# Antibody Fv design against a DUF3124 domain-containing protein

The starting design was an antibody Fv modelled against several strands and adjoining loops of a DUF3124 domain-containing protein from Flavobacteriaceae. All structures and outcomes here are predictions, and none was tested by experiment.

Target sequence: MAKGQSYLSVYSEIYSITEHRTINLTVTVSLRNVSTLHNIYLFKANYYNTKGDLIRTYFDEPISLKPLETIEIVIDEKDDHGGSGANFVFDWALSNNDHEPFFEAVMISTSGQQGISFTTQGIKL

Starting design: VH: EVQLVQSGAEVKKPGESLRISCKGSGYSSRDGSVTWVRQMPGKGLEWMGRINPDVGYTNYSPSFQGHVTISADKSISTAYLQWSSLKASDTAMYYCARTHFLKQRALDYWGQGTLVTVSS VL: DIQMTQSPSSLSASVGDRVTITCRASQSIKLDLNWYQQKPGKAPKLLIYAASSLESGVPSRFSGSGSGTDFTLTISSLQPEDFATYYCQQRLTSDSITFGQGTKVEIK

The predicted pose of the binder on its target:
Amino acid sequence: MAKGQSYLSVYSEIYSITEHRTINLTVTVSLRNVSTLHNIYLFKANYYNTKGDLIRTYFDEPISLKPLETIEIVIDEKDDHGGSGANFVFDWALSNNDHEPFFEAVMISTSGQQGISFTTQGIKL
Amino acid sequence: EVQLVQSGAEVKKPGESLRISCKGSGYSSRDGSVTWVRQMPGKGLEWMGRINPDVGYTNYSPSFQGHVTISADKSISTAYLQWSSLKASDTAMYYCARTHFLKQRALDYWGQGTLVTVSS
Amino acid sequence: DIQMTQSPSSLSASVGDRVTITCRASQSIKLDLNWYQQKPGKAPKLLIYAASSLESGVPSRFSGSGSGTDFTLTISSLQPEDFATYYCQQRLTSDSITFGQGTKVEIK
């Protein structure tokens, strides 16, 4: 099996108006098997804060994703432990050297009269 | 809708073998592992080990390694806890629970328990 | 090995009281702490995961706080159905899981 590691930037909060004010965000992280044919294996998902400290390990044992399967991690709006420069690192393996997994985060706030939404995409390390 | 149904109570003698079961429904095995927890009479909870049936990964507490065997049959969504030779000190309530990977491996659904009594 | 110590081991309280249970880890477990409720003759039930995240269906009078080594479960206004034993649980690594010894909450 081919092994790999991917990075995904995440915002549990974002600066608004001044450098002294932030808005908390709901984060949905999607971990996607984009192969139509083969399983992939995810064996670690680590969440780091803005300072680079590991603050949460979501899993550190193998799980499989079927072709086109997605699993999601949700970070609640009230959970601002990651800060504005939060990080995920994923460890994965391919069963047949097909398509590498795709990692994406969607950040949303519905506070106030206007909503905020934006995405980030993972990169292979 | 998630359910874990355990096999019934057992009364055994020291030295006998035993396998108890935990059948899951209403969730995908990819969503978590099955964890076994012991509760001795009047005591707290003790983690025994777990199995991820999807990939066959098994992990044991050091206190239980070599004393029990954890296994699964993915085709019938069933996990097992097995002793080759029971001791009187194995008398306890045994729970299975789902380990939820995405909730800091919290045990979010539990079986009803299997009482195992080992006496002469 | 990470030891989890709960305080107090038991307490008596009246309906409506604010109840606080603490859990201390022998080393930092970051936010990897879960809380469970167990009533006599029943399986445990998950209340809080990741130190402060409330499980679906759990009343909002339950809250969790803390990080590192010191964690607290709070019941803001104790109800008759809350008399039970409460357990904290750490899972910092995949190789080791430790429960606290439990805190029994009884009717005064």
């Amino acid at each position: 099996m081919a092994k790999g590691q991917s990075y995904l930037s995440v915002y549990s909060e974002i600066y608004s108006i001044t450098e002294h004010r932030t808005i908390n965000l709901t984060v949905t992280v999607s971990l996607r098997n984009v192969s139509t044919l083969h399983n992939i294996y995810l064996f670690k998902a680590n969440y780091y804060n803005t300072k680079g400290d590991l603050i949460r390990t979501y899993f550190d044992e193998p799980i499989s994703l079927k072709p086109l399967e997605t699993i999601e991690i949700v970070i609640d709006e009230k959970d601002d432990h990651g800060g504005s420069g939060a990080n995920f690192v994923f460890d994965w393996a391919l069963s047949n050297n097909d398509h590498e997994p795709f990692f994406e985060a969607v950040m949303i706030s519905t506070s106030g009269q206007q909503g905020i939404s934006f995405t980030t995409q993972g990169i292979k390390l | 809708e998630v359910q874990l149904v355990q096999s019934g109570a057992e009364v055994k003698k020291p030295g006998e073998s035993l396998r108890i079961s935990c059948k899951g429904s209403g969730y995908s095995s990819r969503d978590g592992s099955v964890t076994w927890v012991r509760q001795m009479p009047g005591k707290g909870l003790e983690w025994m080990g777990r199995i991820n049936p999807d990939v066959g990964y098994t992990n044991y507490s050091p206190s239980f390694q070599g004393h029990v065997t954890i296994s699964a049959d993915k085709s019938i969504s069933t996990a097992y806890l097995q002793w080759s030779s029971l001791k009187a000190s194995d008398t306890a309530m045994y729970y299975c629970a789902r380990t939820h990977f995405l909730k800091q491996r919290a045990l979010d659904y539990w079986g009803q328990g299997t009482l195992v009594t080992v006496s002469s | 090995d990470i030891q989890m110590t709960q305080s107090p081991s038991s307490l008596s309280a009246s309906v409506g009281d604010r109840v606080t249970i603490t859990c201390r880890a022998s080393q930092s477990i970051k936010l990897d702490l879960n809380w469970y409720q167990q009533k006599p003759g029943k399986a445990p039930k998950l209340l809080i995961y990741a130190a402060s995240s409330l499980e679906s269906g759990v009343p909002s009078r339950f809250s969790g706080s803390g990080s590192g080594t010191d964690f607290t479960l709070t019941i803001s206004s104790l109800q008759p159905e809350d008399f039970a034993t409460y357990y904290c649980q750490q899972r910092l690594t995949s190789d080791s899981i430790t429960f606290g010894q439990g805190t029994k909450v009884e009717i005064k």

Numbering is sequential along each chain. In CDR-H3, VH F101 and L102 lay against a hydrophobic patch that included target F59, I63 and I73. Beside it, the acidic target residues D60 and E61 met VL S94 and VH R50, respectively. CDR-H2 covered target P62 to S64, VH R30 reached target E69, and CDR-L1 rested on target L54, I55 and H81. This design served as the first lead, and each candidate was built on and compared with the current lead.

1. VH F101W left predicted binding about where it was. The phenylalanine in CDR-H3 had touched target E61 and I63, whereas tryptophan lay against target F59, I63 and I71. The larger ring found more hydrophobic surface but brought no clear benefit in this setting, and it was not kept.

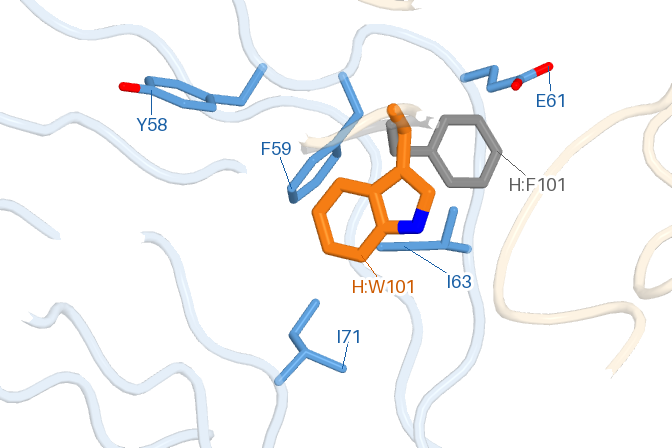
VH F101W beside target F59, E61, I63 and I71, with the old side chain gray, the new one orange and target residues blue. Here and below, any dashes link polar atoms that lie close in one sampled model; the discussion ignores those that don't recur across predictions.

2. With VH R30S, D54K and F101L plus VL S94F, the complex was predicted to be less stable. The original residues had supplied a salt bridge to target E69, hydrogen bonds to target S64 and D60, and packing against target E61 and I63. The candidate could not be placed reliably, so the loss could not be traced to any one mutation.

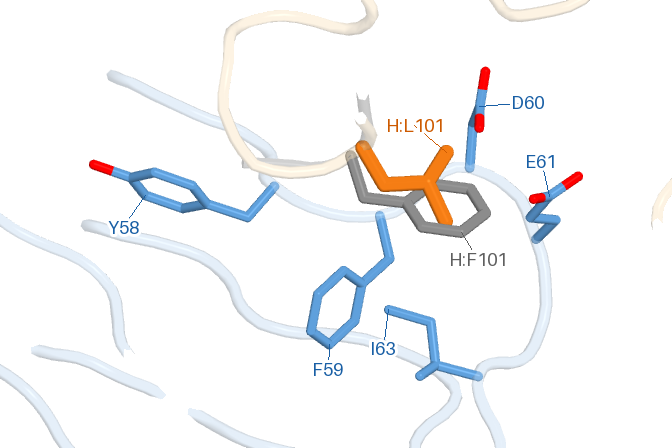
VH F101L near target F59, E61 and I63.

3. Once VL T93S was in the sequence, computed affinity was essentially unchanged. Both threonine and serine at this CDR-L3 position only grazed target D60, suggesting that the lost methyl group had contributed little. The current lead stayed.

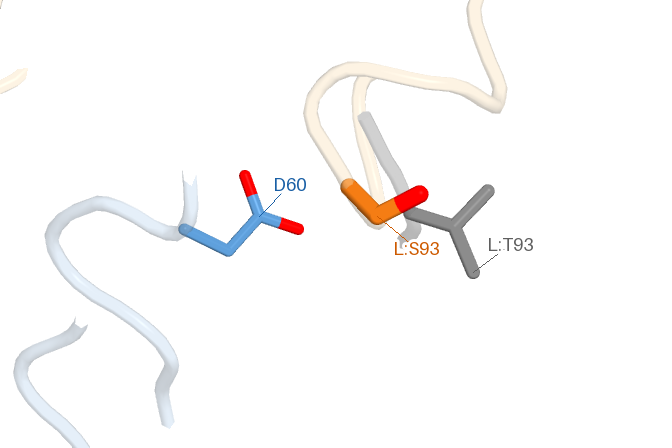
VL T93S beside target D60.

4. When it came to VH D54N, Q104P and R105S with VL L31I, predicted binding got worse. In the current lead, VH D54 hydrogen-bonded to target S64 and VH R105 to the backbone of target T57, while VH Q104 and VL L31 touched target R56 and H81, respectively. Proline may have distorted CDR-H3, but no dependable structure emerged to show this, and the set was dropped.

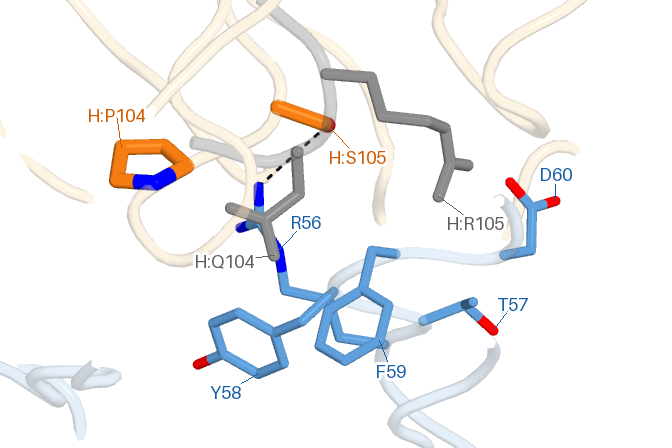
VH R105S and Q104P along target R56 to D60.

5. The next candidate combined VH N52D, V55I and Y57W with VL S94P, which tended to worsen modelled binding. The three CDR-H2 residues had gathered around target P62, and the backbone of VL S94 had hydrogen-bonded to target D60. Proline has no backbone NH to donate, and aspartate would add negative charge near an acidic loop. Either could have hurt, but the binding geometry was uncertain and neither was tested alone.

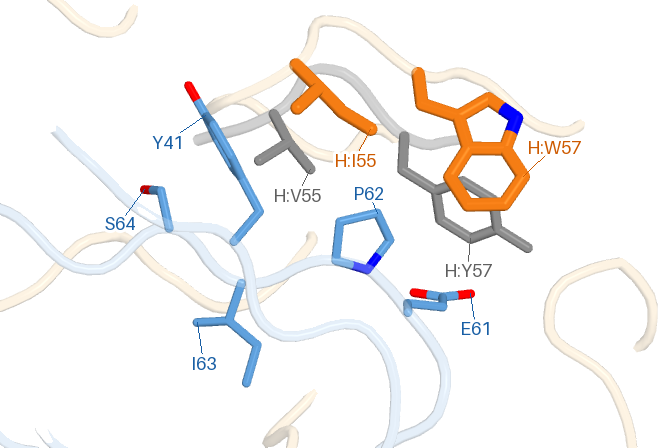
VH V55I and Y57W near target Y41, E61, P62 and I63.

6. Predicted binding after VL S94K was about the same. Lysine retained the backbone hydrogen bond to target D60 and also packed against that residue, while VH Q104 gained a hydrogen bond to target R56. A long basic side chain appeared to be tolerated beside the acidic loop, but it was not adopted.

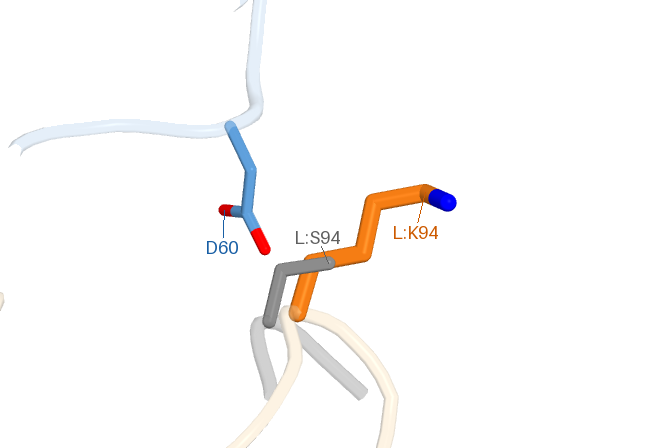
VL S94K beside target D60.

7. For VL L31K, the direction of predicted binding was downward. The CDR-L1 leucine had rested against target H81, and the lysine candidate had no trustworthy bound arrangement. A charged side chain may be a poor substitute for a hydrophobic one here, perhaps because target R56 is nearby. Leucine stayed.

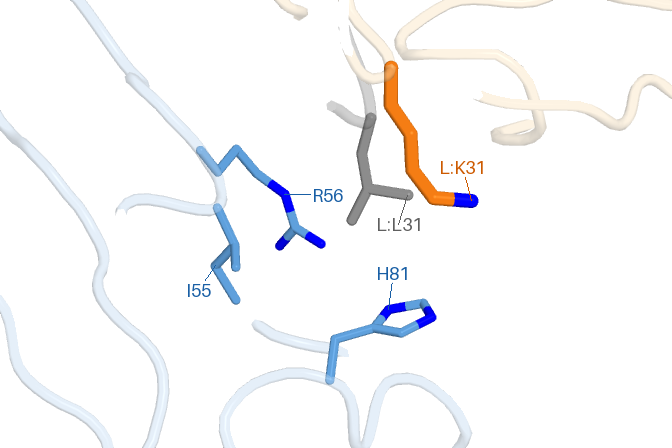
VL L31K near target I55, R56 and H81.

8. With VH R30Q, the complex was expected to be about as stable as before. The CDR-H1 arginine had packed against target S64 and formed a salt bridge with target E69, whereas glutamine merely brushed target S64 and K66. VH Y57 also lost contact with target E61. The salt bridge therefore seemed dispensable, although the current lead kept its arginine.

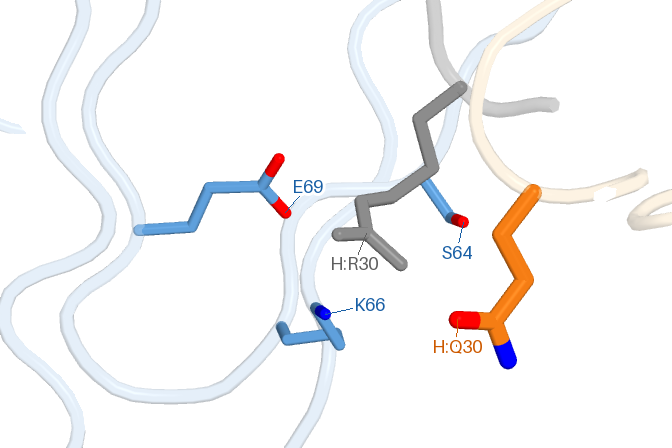
VH R30Q near target S64, K66 and E69.

9. Once VH R30K, N52F, Y57A and F101Y were in place, predicted affinity was lower. The set removed the VH N52 amide that had bonded to the backbone of target P62, along with the VH Y57 ring that had covered target E61 and P62. These were plausible costs, but without a reliable model of the complex the cause remained open. None of the four was kept.

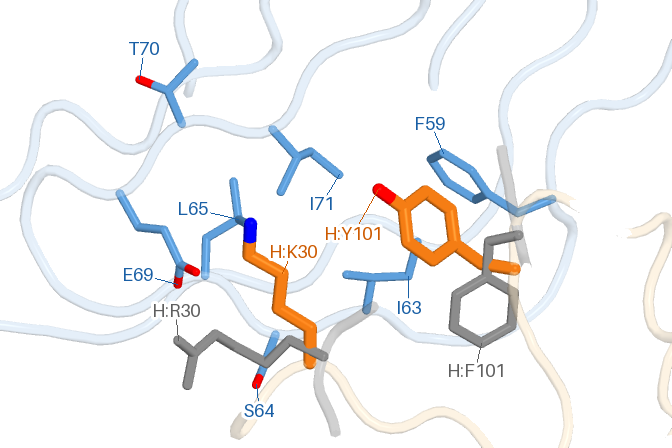
VH F101Y and R30K near target F59, I63, S64, E69 and I71.

10. As for VH R105Y, predicted binding got far better. The CDR-H3 arginine had hydrogen-bonded to the backbone of target T57, while tyrosine packed against target F59 and E61 and hydrogen-bonded to the latter. VH L102 also gained a backbone hydrogen bond to target R56 and packing against target Y58 and I71, although VH Y57 lost its hold on target E61 and P62. An aromatic ring with a polar tip probably suited this boundary between hydrophobic and acidic surface. This candidate became the current lead.

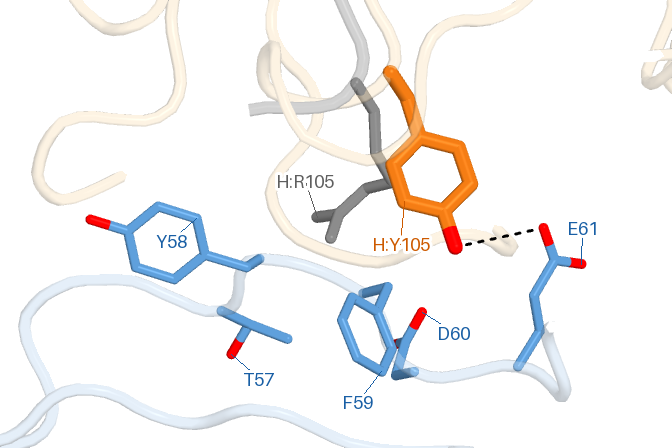
VH R105Y along target T57 to E61.

11. Next came VH R50Q and F101W with VL K30R and L31F, which together improved modelled binding. VH Q50 replaced the salt bridge to target E61 with a hydrogen bond. VH W101 extended the phenylalanine's contacts with target F59 and I63 to target Y58, I71 and I73, partly taking over from VH L102, and VH Y57 returned to target E61 and P62. VL R30 kept the packing against target L54 and I55, while VL F31 made only glancing contact. Tryptophan may have fitted better alongside VH Y105, but it had been neutral alone and its share could not be separated. All four mutations were carried forward.

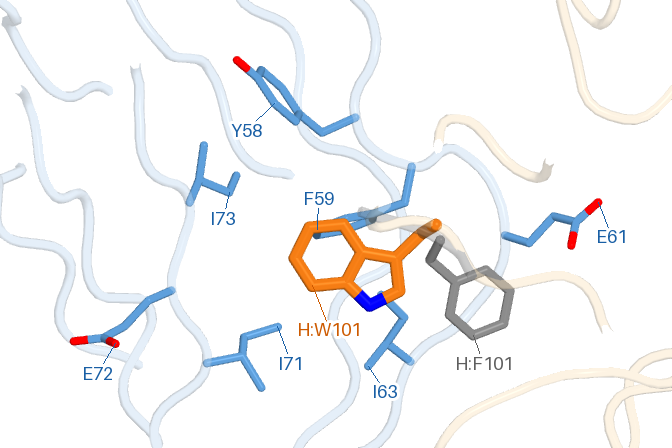
VH F101W among target Y58, F59, I63, I71 and I73.

12. Binding after VH Y57D was predicted to be weaker. The CDR-H2 tyrosine had covered target E61 and P62, whereas aspartate made no lasting contact. New hydrogen bonds from VH S33, Q104 and Y105 did not compensate. Losing the ring and bringing an acid near target E61 probably both counted against it, and tyrosine was retained.

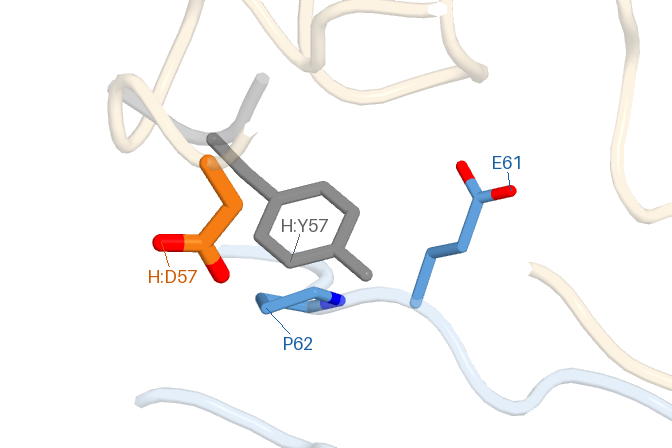
VH Y57D beside target E61 and P62.

13. For VL S94I, predicted binding moved downward. Isoleucine packed against target D60 and E61 but lacked serine's backbone hydrogen bond to D60. Target E61 also lost its salt bridge with VL R91 and its hydrogen bond with VH Q50, while gaining bonds to VH N52 and Y105. The branched hydrophobic side chain seemed to disturb the polar network around the acidic loop, and it was not kept.

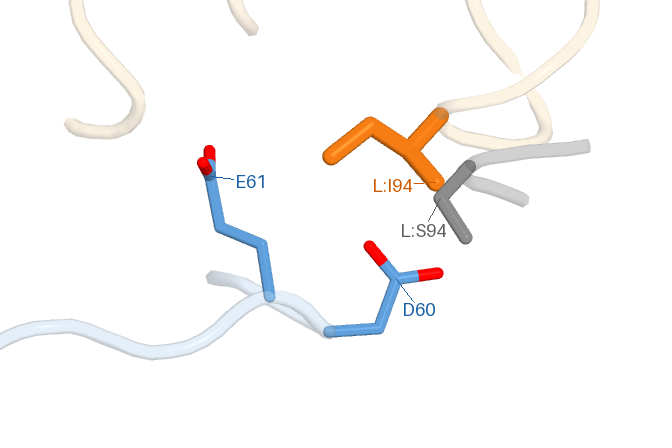
VL S94I beside target D60 and E61.

14. With VH R30K, Q50R and Y105R, the complex was predicted to be far less stable. VH K30 preserved the bonds to target S64 and E69, and VH R50 restored a salt bridge to target E61. VH R105, however, found no stable partner, giving up tyrosine's contacts with target F59, D60 and E61, and VH W101 lost target Y58 and I71. Read alongside candidate 10, this pointed to the missing tyrosine as the likely main cause. The current lead stood.

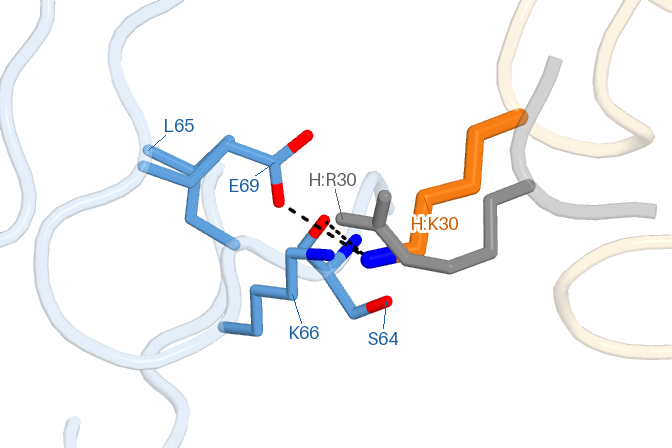
VH R30K near target S64, K66 and E69.

15. Once VL F31I was in the sequence, computed affinity was higher. Phenylalanine had only skimmed target I55 and H81, whereas isoleucine settled against target R56. VH Q104 exchanged its packing on that arginine for a hydrogen bond to the backbone of target T57, while VH N52 lost its bond to target P62 and VH V55 its contact with target Y41. The compact aliphatic side chain apparently fitted better than the ring. Isoleucine had also appeared here in candidate 4, showing that a losing combination can contain a residue useful in another setting. The mutation joined the current lead.

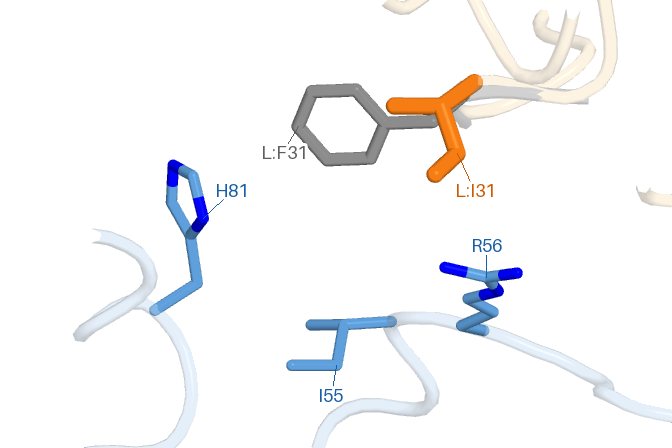
VL F31I near target I55, R56 and H81.

16. When it came to VH Q50G and L102Q with VL S94R, predicted binding got better. Glycine gave up the hydrogen bond to target E61, and VH Q102, like the leucine before it, hardly reached target R56 and E72. VL R94 kept the backbone hydrogen bond to target D60, added a bond to that residue's backbone, and packed against both acidic residues. The contacts suggested arginine as a source of the gain, but no candidate isolated it. All three mutations were kept.

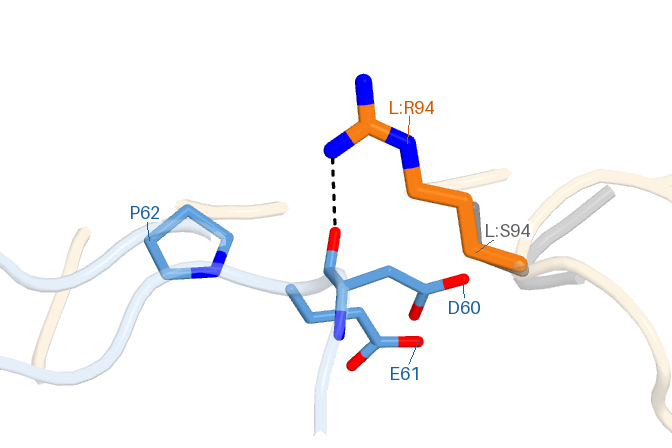
VL S94R near target D60, E61 and P62.

Candidate 16 was the best overall and was predicted to bind far better than the starting design. It carried VH R50G, F101W, L102Q and R105Y, with VL K30R, L31I and S94R.

Final design: VH: EVQLVQSGAEVKKPGESLRISCKGSGYSSRDGSVTWVRQMPGKGLEWMGGINPDVGYTNYSPSFQGHVTISADKSISTAYLQWSSLKASDTAMYYCARTHWQKQYALDYWGQGTLVTVSS VL: DIQMTQSPSSLSASVGDRVTITCRASQSIRIDLNWYQQKPGKAPKLLIYAASSLESGVPSRFSGSGSGTDFTLTISSLQPEDFATYYCQQRLTRDSITFGQGTKVEIK

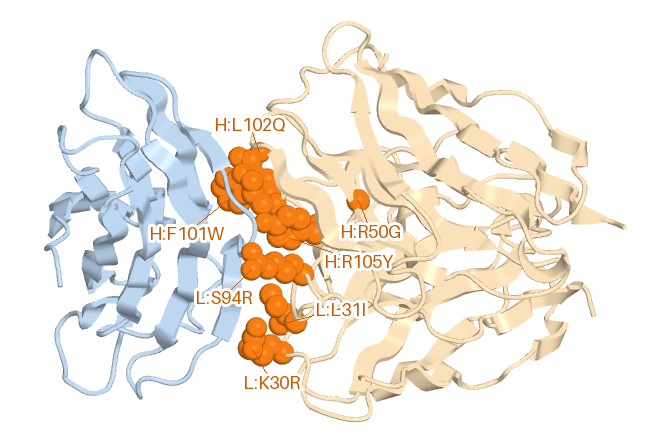
The whole final complex, with the target pale blue, the binder pale orange and side chains that differ from the start as orange spheres.

Against this target, the predictions favored an aromatic core in CDR-H3. The clearest preference was for tyrosine over arginine at VH 105, against target F59 and E61. Tryptophan at VH 101 covered target Y58, F59, I63, I71 and I73, though it accompanied a gain only in combination. Around that core, the models favored tyrosine at VH 57 over target E61 and P62, and an aliphatic residue such as isoleucine at VL 31 beside target R56.

At target D60 and E61, the favored arrangement had VL R91 forming salt bridges and a polar or basic residue at VL 94 that preserved the backbone hydrogen bond. The salt bridges from VH 30 and VH 50 appeared dispensable. The predictions argued against giving up VH Y105, and against aspartate at VH 57, lysine at VL 31 and isoleucine at VL 94.